# Reading a nanobody's interface with a PemK/MazF toxin

The target, a type II toxin-antitoxin system PemK/MazF family toxin from Verrucomicrobiota: MKPWDIYTYEFEGAGAHPAVIVSHPDRVAKADWINVLLCTTQRANRPPKETEVRLNGADGLDWETLCRCDALWLVEKSKLKGKRGTVAQVRRRQIVNKINAAMGWKLV

The starting binder, a 116-residue nanobody: EVQLVESGGGLVQPGRSLTLSCAASGFTVSDYYMGWYRQAPGKQRELVAAIDDDGTSYADSVKGRFTISRDNAKNSIYLQMNSLRPEDTALYYCAAHDEKKWESYWGQGTQVTVSS

In silico complex, binder last:
């Protein structure tokens, strides 16, 4: 289990959804609780929001999926089930930038 | 038991049309996010068209040439493929997505070959 891996997690209020692991490698290796981003289905006639990155077969997902970069969750690592894939390298910077934008952080 | 059965594939010349059909059983097509995917040899499976209660969507490569539709009385979806090109050659799959369980159901596929 590594950062950028995509697992299935049962999110309270949303059900079973893809979860993108975004914690530091050391936390993923050592901690019982790690950070993930919630993903949802890309619906018809709904372009991705500014806080969303589209994932698809290039990331190992068999359905068009929106990675919600403002939907950061702390989850129990042992409850992550069924590896779905890994976020393609080309998308990772886009996701990081959108997490930062969603949090409103500025470089100092 | 969920089943999806595609039909209507075949060998056609460039510029011709085909209509693909997908008959669903074990669920109601209007309750699901439905779509057509295609896969050419050595390539990744790609979404071609999708339909739900909010409307339709298309891959850029097929927009304006392909039309997805749904017939709730026949519990079926269709793909009208116009102005076919050799690059549309692929195995075409009907698919249904249950977002609550995050499960996808796939048919066996129907071959479309566009060649002179």
């Amino acid at each position: 289990m590594k950062p950028w891996d995509i697992y299935t997690y049962e999110f309270e209020g949303a059900g079973a959804h893809p979860a993108v692991i975004v914690s530091h490698p050391d936390r993923v290796a050592k901690a019982d609780w790690i950070n993930v981003l919630l993903c949802t289905t890309q619906r018809a006639n709904r372009p991705p929001k500014e806080t969303e990155v589209r994932l698809n077969g290039a990331d190992g997902l068999d359905w068009e999926t929106l990675c919600r970069c403002d939907a950061l969750w702390l989850v129990e690592k042992s409850k992550l089930k069924g590896k779905r894939g890994t976020v393609a390298q080309v998308r990772r910077r886009q996701i990081v930038n959108k997490i930062n934008a969603a949090m409103g952080w500025k470089l100092v | 038991e969920v089943q999806l059965v595609e039909s209507g594939g075949g060998l056609v010349q460039p510029g011709r049309s085909l209509t693909l059909s997908c008959a669903a059983s074990g669920f109601t097509v209007s309750d699901y996010y439905m779509g057509w995917y295609r896969q050419a040899p050595g390539k990744q499976r790609e979404l071609v068209a999708a339909i739900d209660d909010d409307g339709t969507s298309y891959a850029d490569s097929v927009k304006g040439r392909f039309t997805i539709s749904r017939d709730n009385a026949k519990n079926s979806i269709y793909l009208q493929m116009n102005s076919l090109r050799p690059e549309d050659t692929a195995l075409y799959y009907c698919a249904a997505h249950d977002e609550k369980k995050w499960e996808s159901y796939w048919g066996q596929g129907t071959q479309v070959t566009v060649s002179s």

The site on the target includes strand residues Ala16, His17, Pro18, Thr41, Thr65 and Arg84, along with loops bearing Arg43 to Asn45 and Leu61 to Glu64. The nanobody meets it with its three CDR loops and part of its framework. Numbering runs sequentially along each chain and follows no antibody scheme.

All structures and shifts in binding here are computed, not measured. Each step starts from the best design so far and is judged against it.

## CDR3 and the surface around target Trp63

A quick check on the binder's Lys101→Met: gain, loss or wash? A predicted loss. Lys101, in CDR3, only grazes target Ala16, yet with methionine the nanobody has no reliable placement on the toxin. So faint a contact does not explain the result. Lysine stays.

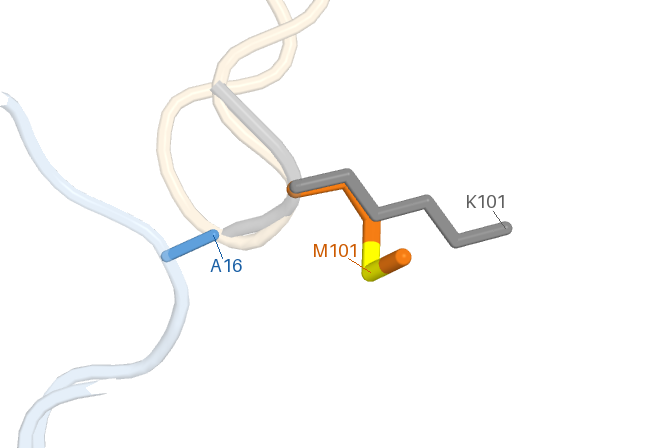
Lys101→Met beside target Ala16, with the old side chain gray, the new one orange and the target blue. Throughout, dashed lines are the polar contacts of just the one model drawn; the text goes by what most predictions agree on, which may be fewer bonds.

Would you say Trp102→Tyr tends to improve or spoil binding? Here it is predicted to spoil it badly. This CDR3 tryptophan lies against target Ala16, His17, Pro18, Thr40, Thr41, Thr65 and Arg84, and its backbone hydrogen-bonds to Arg84. The tyrosine variant cannot be placed with confidence, perhaps because a smaller ring covers too little in this setting, and it is set aside.

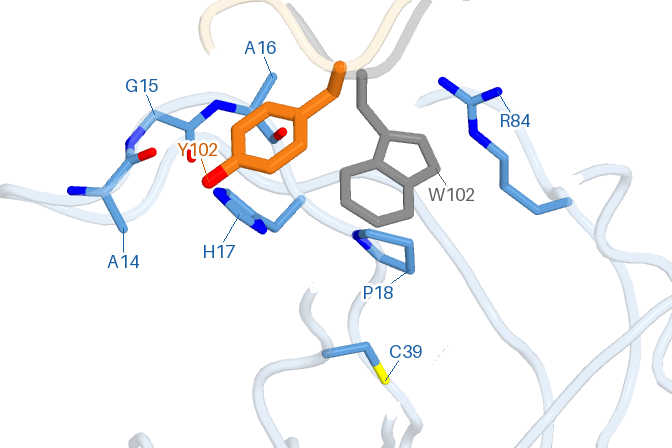
Trp102→Tyr with target residues including Ala16, His17, Pro18 and Arg84.

How would you characterise the impact of Gly35→Met + Lys101→Tyr on the bound state? The modelled complex is strongly destabilised. Gly35, in CDR1, just brushes target Trp63, as Lys101 does target Ala16. With both enlarged, no dependable arrangement emerges. Either change could be responsible, and neither is kept.

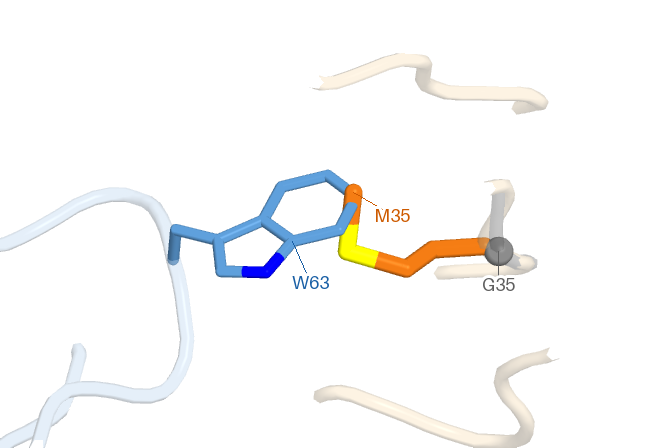
Gly35→Met next to target Trp63.

True or false: with Gly35→Val alone, the nanobody should bind less tightly than the best design so far? True, predicted binding is far weaker, and the binding geometry becomes uncertain. Glycine has no side chain, so a branched valine may crowd the space beside target Trp63 or disturb the nanobody's own packing. Gly35 remains.

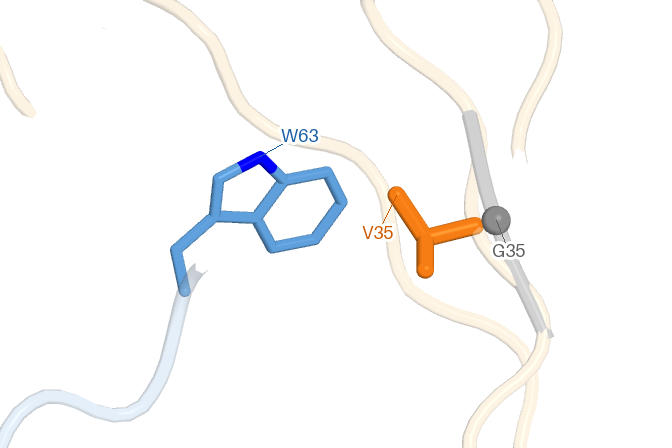
Gly35→Val next to target Trp63.

Is Ser104→Arg a gain, a loss or a wash? A computed loss. Ser104, in CDR3, lightly touches target Asp62 and Trp63. Arginine might seem a natural partner for the aspartate, but no convincing complex forms, possibly because the side chain is too long for this spot. Serine is retained.

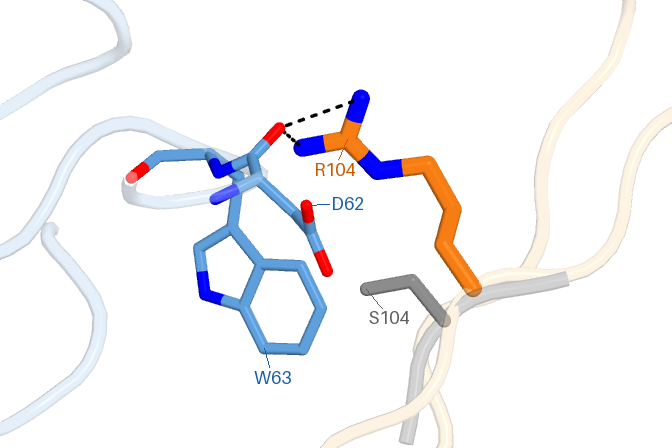
Ser104→Arg near target Asp62 and Trp63.

Could you say whether Trp102→Phe helps or harms binding? It is expected to harm it greatly. Phenylalanine is still aromatic, but lacks the breadth and the ring NH of the tryptophan lying across the target's strands. The variant's position is unresolved, so it is unclear which property matters. The change is dropped.

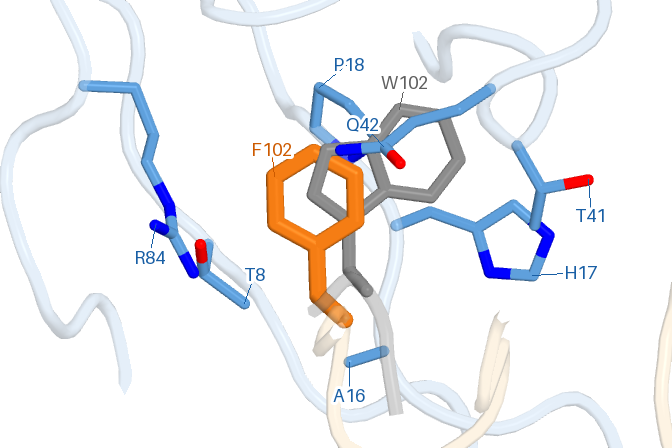
Trp102→Phe with target residues including His17, Pro18, Thr41 and Arg84.

What does His97→Val do to the bound state? It sharply destabilises the predicted complex. His97, in CDR3, hydrogen-bonds to target Thr41 while resting against both Thr41 and Trp63. Valine's side chain offers neither a hydrogen bond nor a flat ring, which may be why it yields no trustworthy fit. Histidine stays.

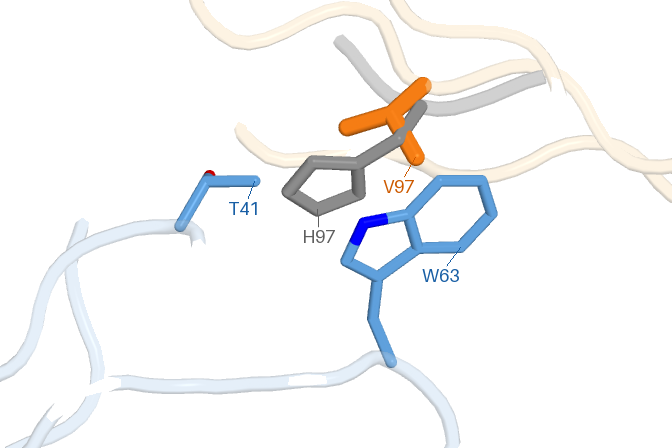
His97→Val with target Thr41 and Trp63.

True or false: Ser104→Ala weakens predicted binding? False, it is roughly equal. Alanine settles against target Asp62 and Trp63, which serine only skims, and binder Trp102 also reaches Trp63. However, binder Ala95 loses touch with Trp63, and binder Glu99 gives up its contact with target His17 and its hydrogen bond to the Thr41 backbone. These shifts seem to cancel, and the starting design stands.

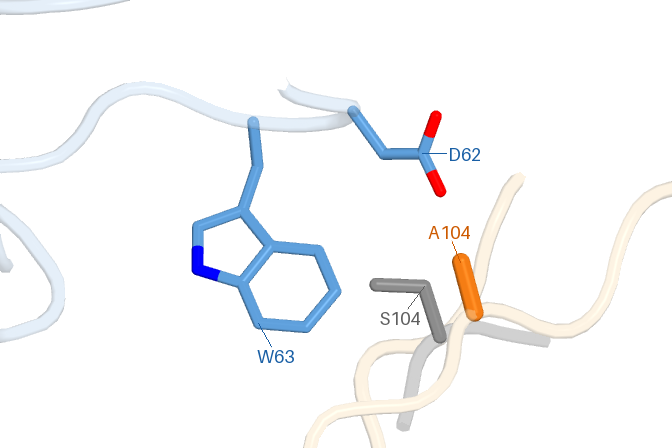
Ser104→Ala near target Asp62 and Trp63.

## Around target Thr41 and the neighbouring strands

A quick check on Glu99→His: gain, loss or wash? A predicted gain, and it is carried forward. Glu99, in CDR3, looks well connected, touching target His17, hydrogen-bonding to Thr41 and forming a salt bridge with Arg43. Histidine merely grazes target Ala16 and Thr41.

The benefit may lie elsewhere: binder Asp54 now pairs with Arg43, and binder Ser104 hydrogen-bonds to target Asp62. Meanwhile, binder Lys100 loses its backbone hydrogen bond to target Ala16, and Trp102 parts from target Thr40. It pays to look beyond the changed residue.

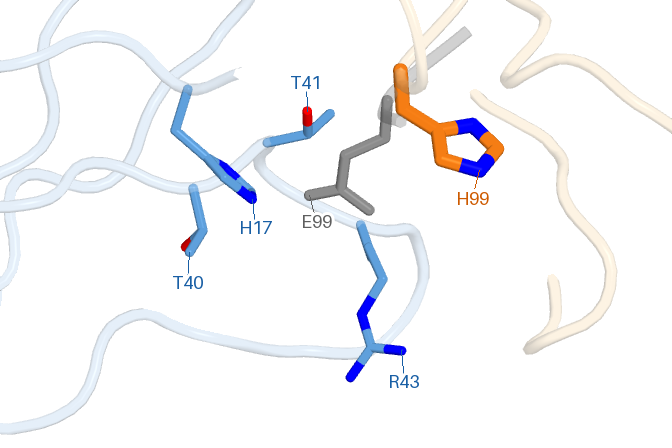
Glu99→His with target His17, Thr40, Thr41 and Arg43.

Would you expect His97→Trp to improve or spoil binding? It spoils predicted binding severely and is discarded. Tryptophan has a ring and a hydrogen-bond donor, as histidine does, yet leaves the nanobody without a clear placement. It is probably too large for histidine's spot against target Thr41 and Trp63.

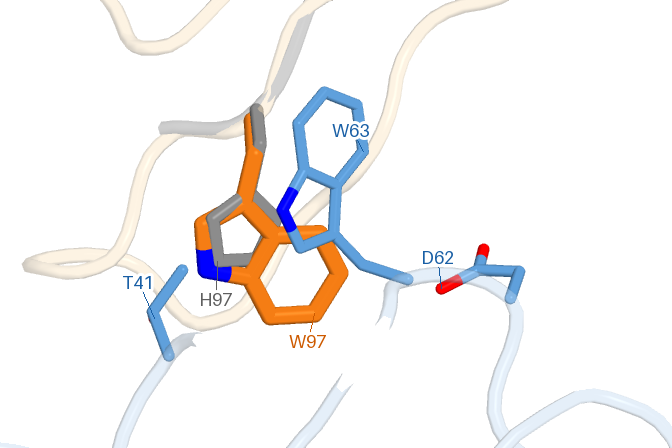
His97→Trp with target Thr41, Asp62 and Trp63.

With His99 in place, how does Trp102→Phe affect the bound state? The modelled complex is again greatly destabilised. Trp102 at this stage rests on target His17, Pro18 and Thr65, with its backbone bonded to Arg84. Phenylalanine gives no reliable structure, suggesting that a plain aromatic ring is not enough, and it is not adopted.

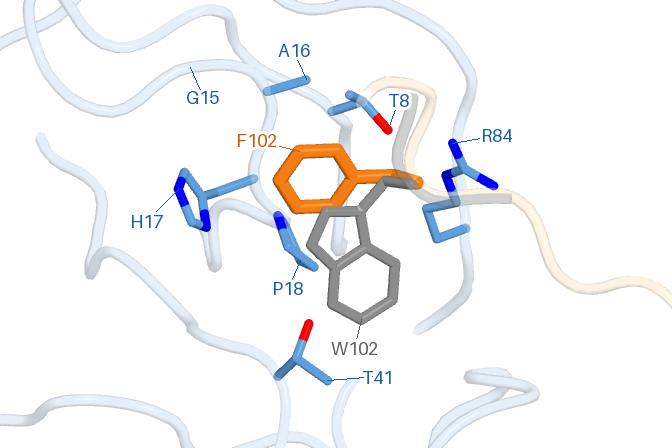
Trp102→Phe with target residues including Ala16, His17, Pro18 and Arg84.

True or false: Lys101→Tyr on its own loosens predicted binding? True, and by a wide margin. Lys101 now has only a glancing contact with target Arg84, so the contacts do not explain why the variant fails to settle. Since methionine also does poorly, the loop may benefit from a charged, water-friendly residue here. Lysine is kept.

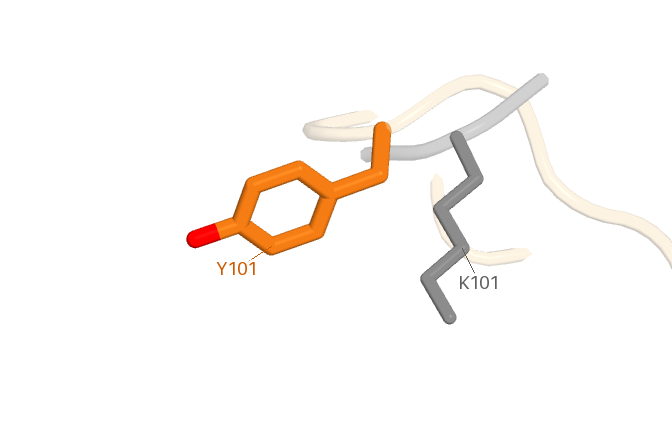
Lys101→Tyr, with no target residue close enough to be drawn.

## Target Arg43 and the CDR3 contacts

Is Tyr33→Asp + Ser104→Thr a gain, a loss or a wash? A computed gain, and both changes join the best design so far. In CDR1, Tyr33 leans on target Thr41, Arg43 and Trp63. Aspartate keeps the Trp63 contact and meets the positive Arg43 with a salt bridge. Thr104 preserves serine's hydrogen bond to target Asp62 and, being a methyl group larger, also touches Trp63.

Elsewhere, binder Asp52 gains packing against Arg43 and Trp102 regains target Thr40, while binder His97 loses its packing against Thr41. Both changes make chemical sense, but neither can be credited alone.

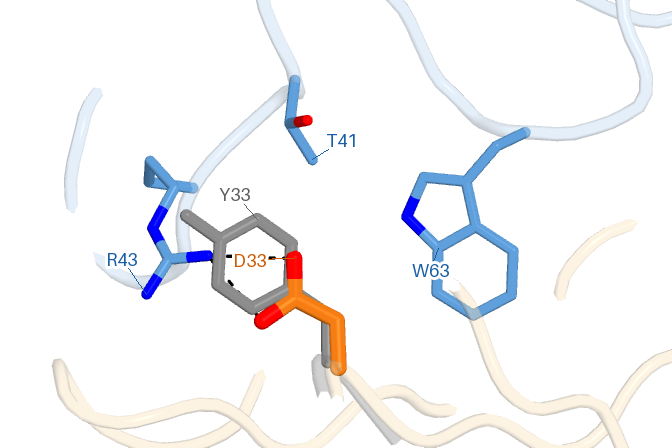
Tyr33→Asp with target Thr41, Arg43 and Trp63.

Can you tell whether Asp53→Phe + Lys100→Met improves or spoils binding? The pair is predicted to spoil it badly. Asp53, in CDR2, scarcely reaches target Arg43, and Lys100, in CDR3, scarcely reaches target Ala16. The variant has no well-defined binding mode. Swapping peripheral charges for greasy side chains may be the trouble, though the two effects cannot be separated. Both changes are left behind.

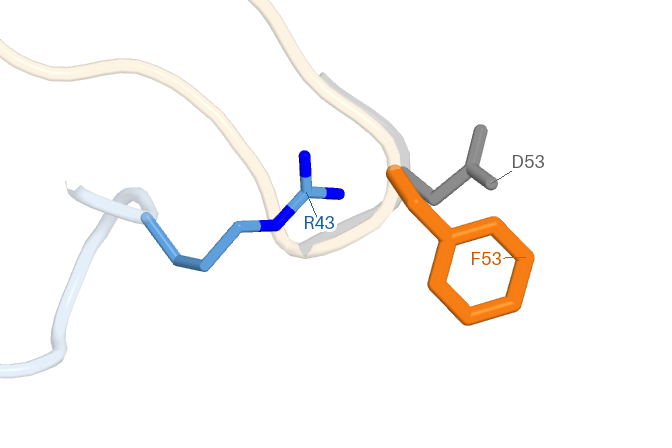
Asp53→Phe near target Arg43.

How would you characterise the impact of Trp102→Tyr on the present design? The predicted bound state is greatly stabilised, and tyrosine is carried forward. It gives up tryptophan's contacts with target His17, Thr40 and Thr41, but keeps Pro18, Thr65 and the backbone hydrogen bond to Arg84. It also lies against Arg84 and hydrogen-bonds to Thr65, something phenylalanine's side chain cannot do. Binder His97 regains its packing against Thr41 and His99 meets target Arg43, while Asp33 leaves target Trp63.

The same change does very poorly in the starting design. Asp33, His99 and Thr104 have arrived since, and presumably one or more of them lets tyrosine sit favourably.

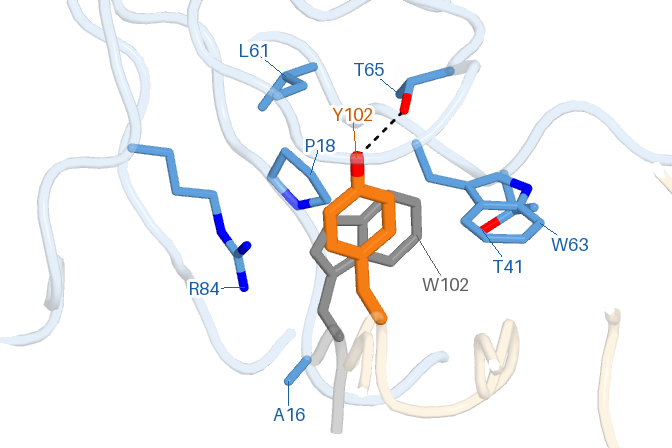
Trp102→Tyr with target residues including Pro18, Trp63, Thr65 and Arg84.

True or false: Met34→Trp + Asp54→Arg should bind less tightly than the best design so far? False, computed binding is about equal. Position 34, in CDR1, only brushes target Trp63 with either residue. In CDR2, Arg54 loses aspartate's salt bridge to target Arg43, but lies along Arg43 and Ala44 and keeps the backbone hydrogen bond to Asn45. Binder Asp53 picks up a salt bridge to Arg43, which may compensate. Neither change is taken up.

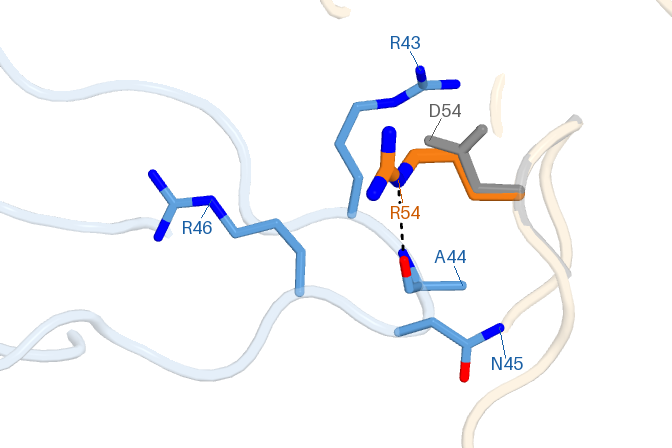
Asp54→Arg with target Arg43, Ala44, Asn45 and Arg46.

A quick check on His97→Tyr: gain, loss or wash? A large predicted loss, with no credible placement on the target. Tyrosine can hydrogen-bond, but its hydroxyl sits farther out than histidine's nitrogens. Together with valine and tryptophan, it suggests that the space by target Thr41 and Trp63 calls for a compact polar ring. His97 remains.

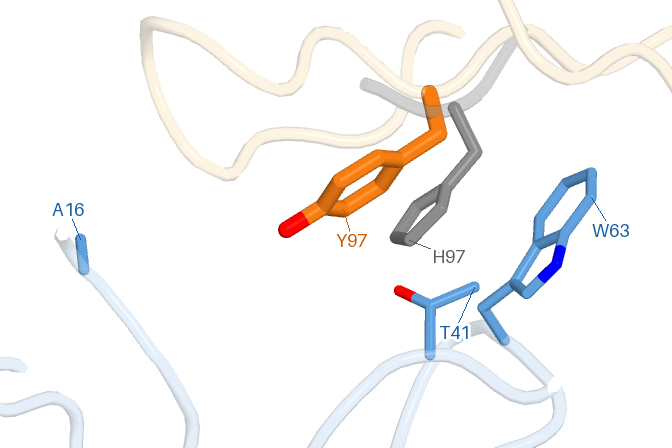
His97→Tyr with target Ala16, Thr41 and Trp63.

Would you say the reversal His99→Glu improves or spoils binding? It spoils modelled binding considerably, so histidine stays. His99 now rests against target Thr41 and Arg43. Glutamate keeps the Thr41 contact and forms a salt bridge with Arg43, and binder Tyr102 also reaches Thr41, so the contacts alone do not explain the drop. With binder Asp33, Asp52 and Asp54 already around Arg43, another acid may bring more repulsion than attraction.

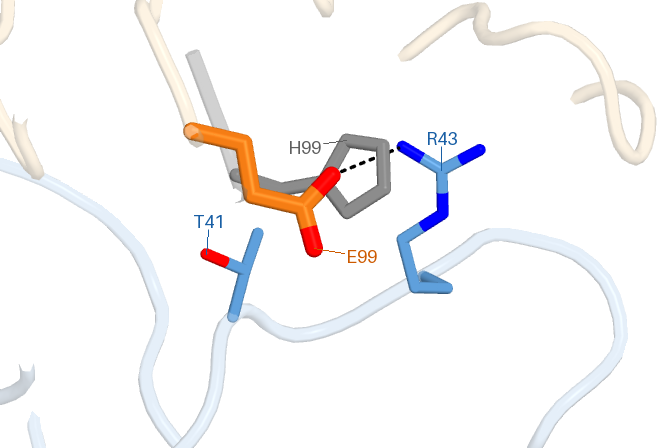
His99→Glu with target Thr41 and Arg43.

## The whole interface

The best design overall carries Tyr33→Asp + Glu99→His + Trp102→Tyr + Ser104→Thr. It ranks far above the start in predicted binding, and its interface is modelled with confidence.

Its sequence: EVQLVESGGGLVQPGRSLTLSCAASGFTVSDYDMGWYRQAPGKQRELVAAIDDDGTSYADSVKGRFTISRDNAKNSIYLQMNSLRPEDTALYYCAAHDHKKYETYWGQGTQVTVSS

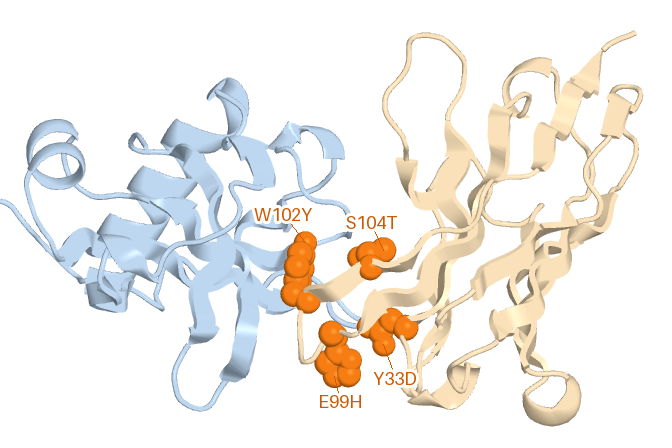
The whole final complex, with the target pale blue, the binder pale orange and the side chains that differ from the start as orange spheres.

The predictions favour a binder that surrounds target Arg43 with short acidic side chains, Asp33, Asp52 and Asp54, and sets histidine rather than glutamate beside it at position 99. Target Trp63 is met by binder Tyr37, Ala95, His97 and Thr104, while framework residues Leu47 and Trp106 rest against target Glu64 and Asp62 respectively. Position 97 prefers histidine, which both packs and hydrogen-bonds at target Thr41. Position 102 prefers an aromatic ring with a polar group over target Pro18 and Thr65: tryptophan in the starting setting, tyrosine alongside the other retained changes.

They also favour keeping glycine at binder position 35, lysine at 101 and a small residue at 104. The things to avoid are phenylalanine at 102, valine or larger rings at 97, arginine at 104, and hydrophobic replacements at 53 and 100 together.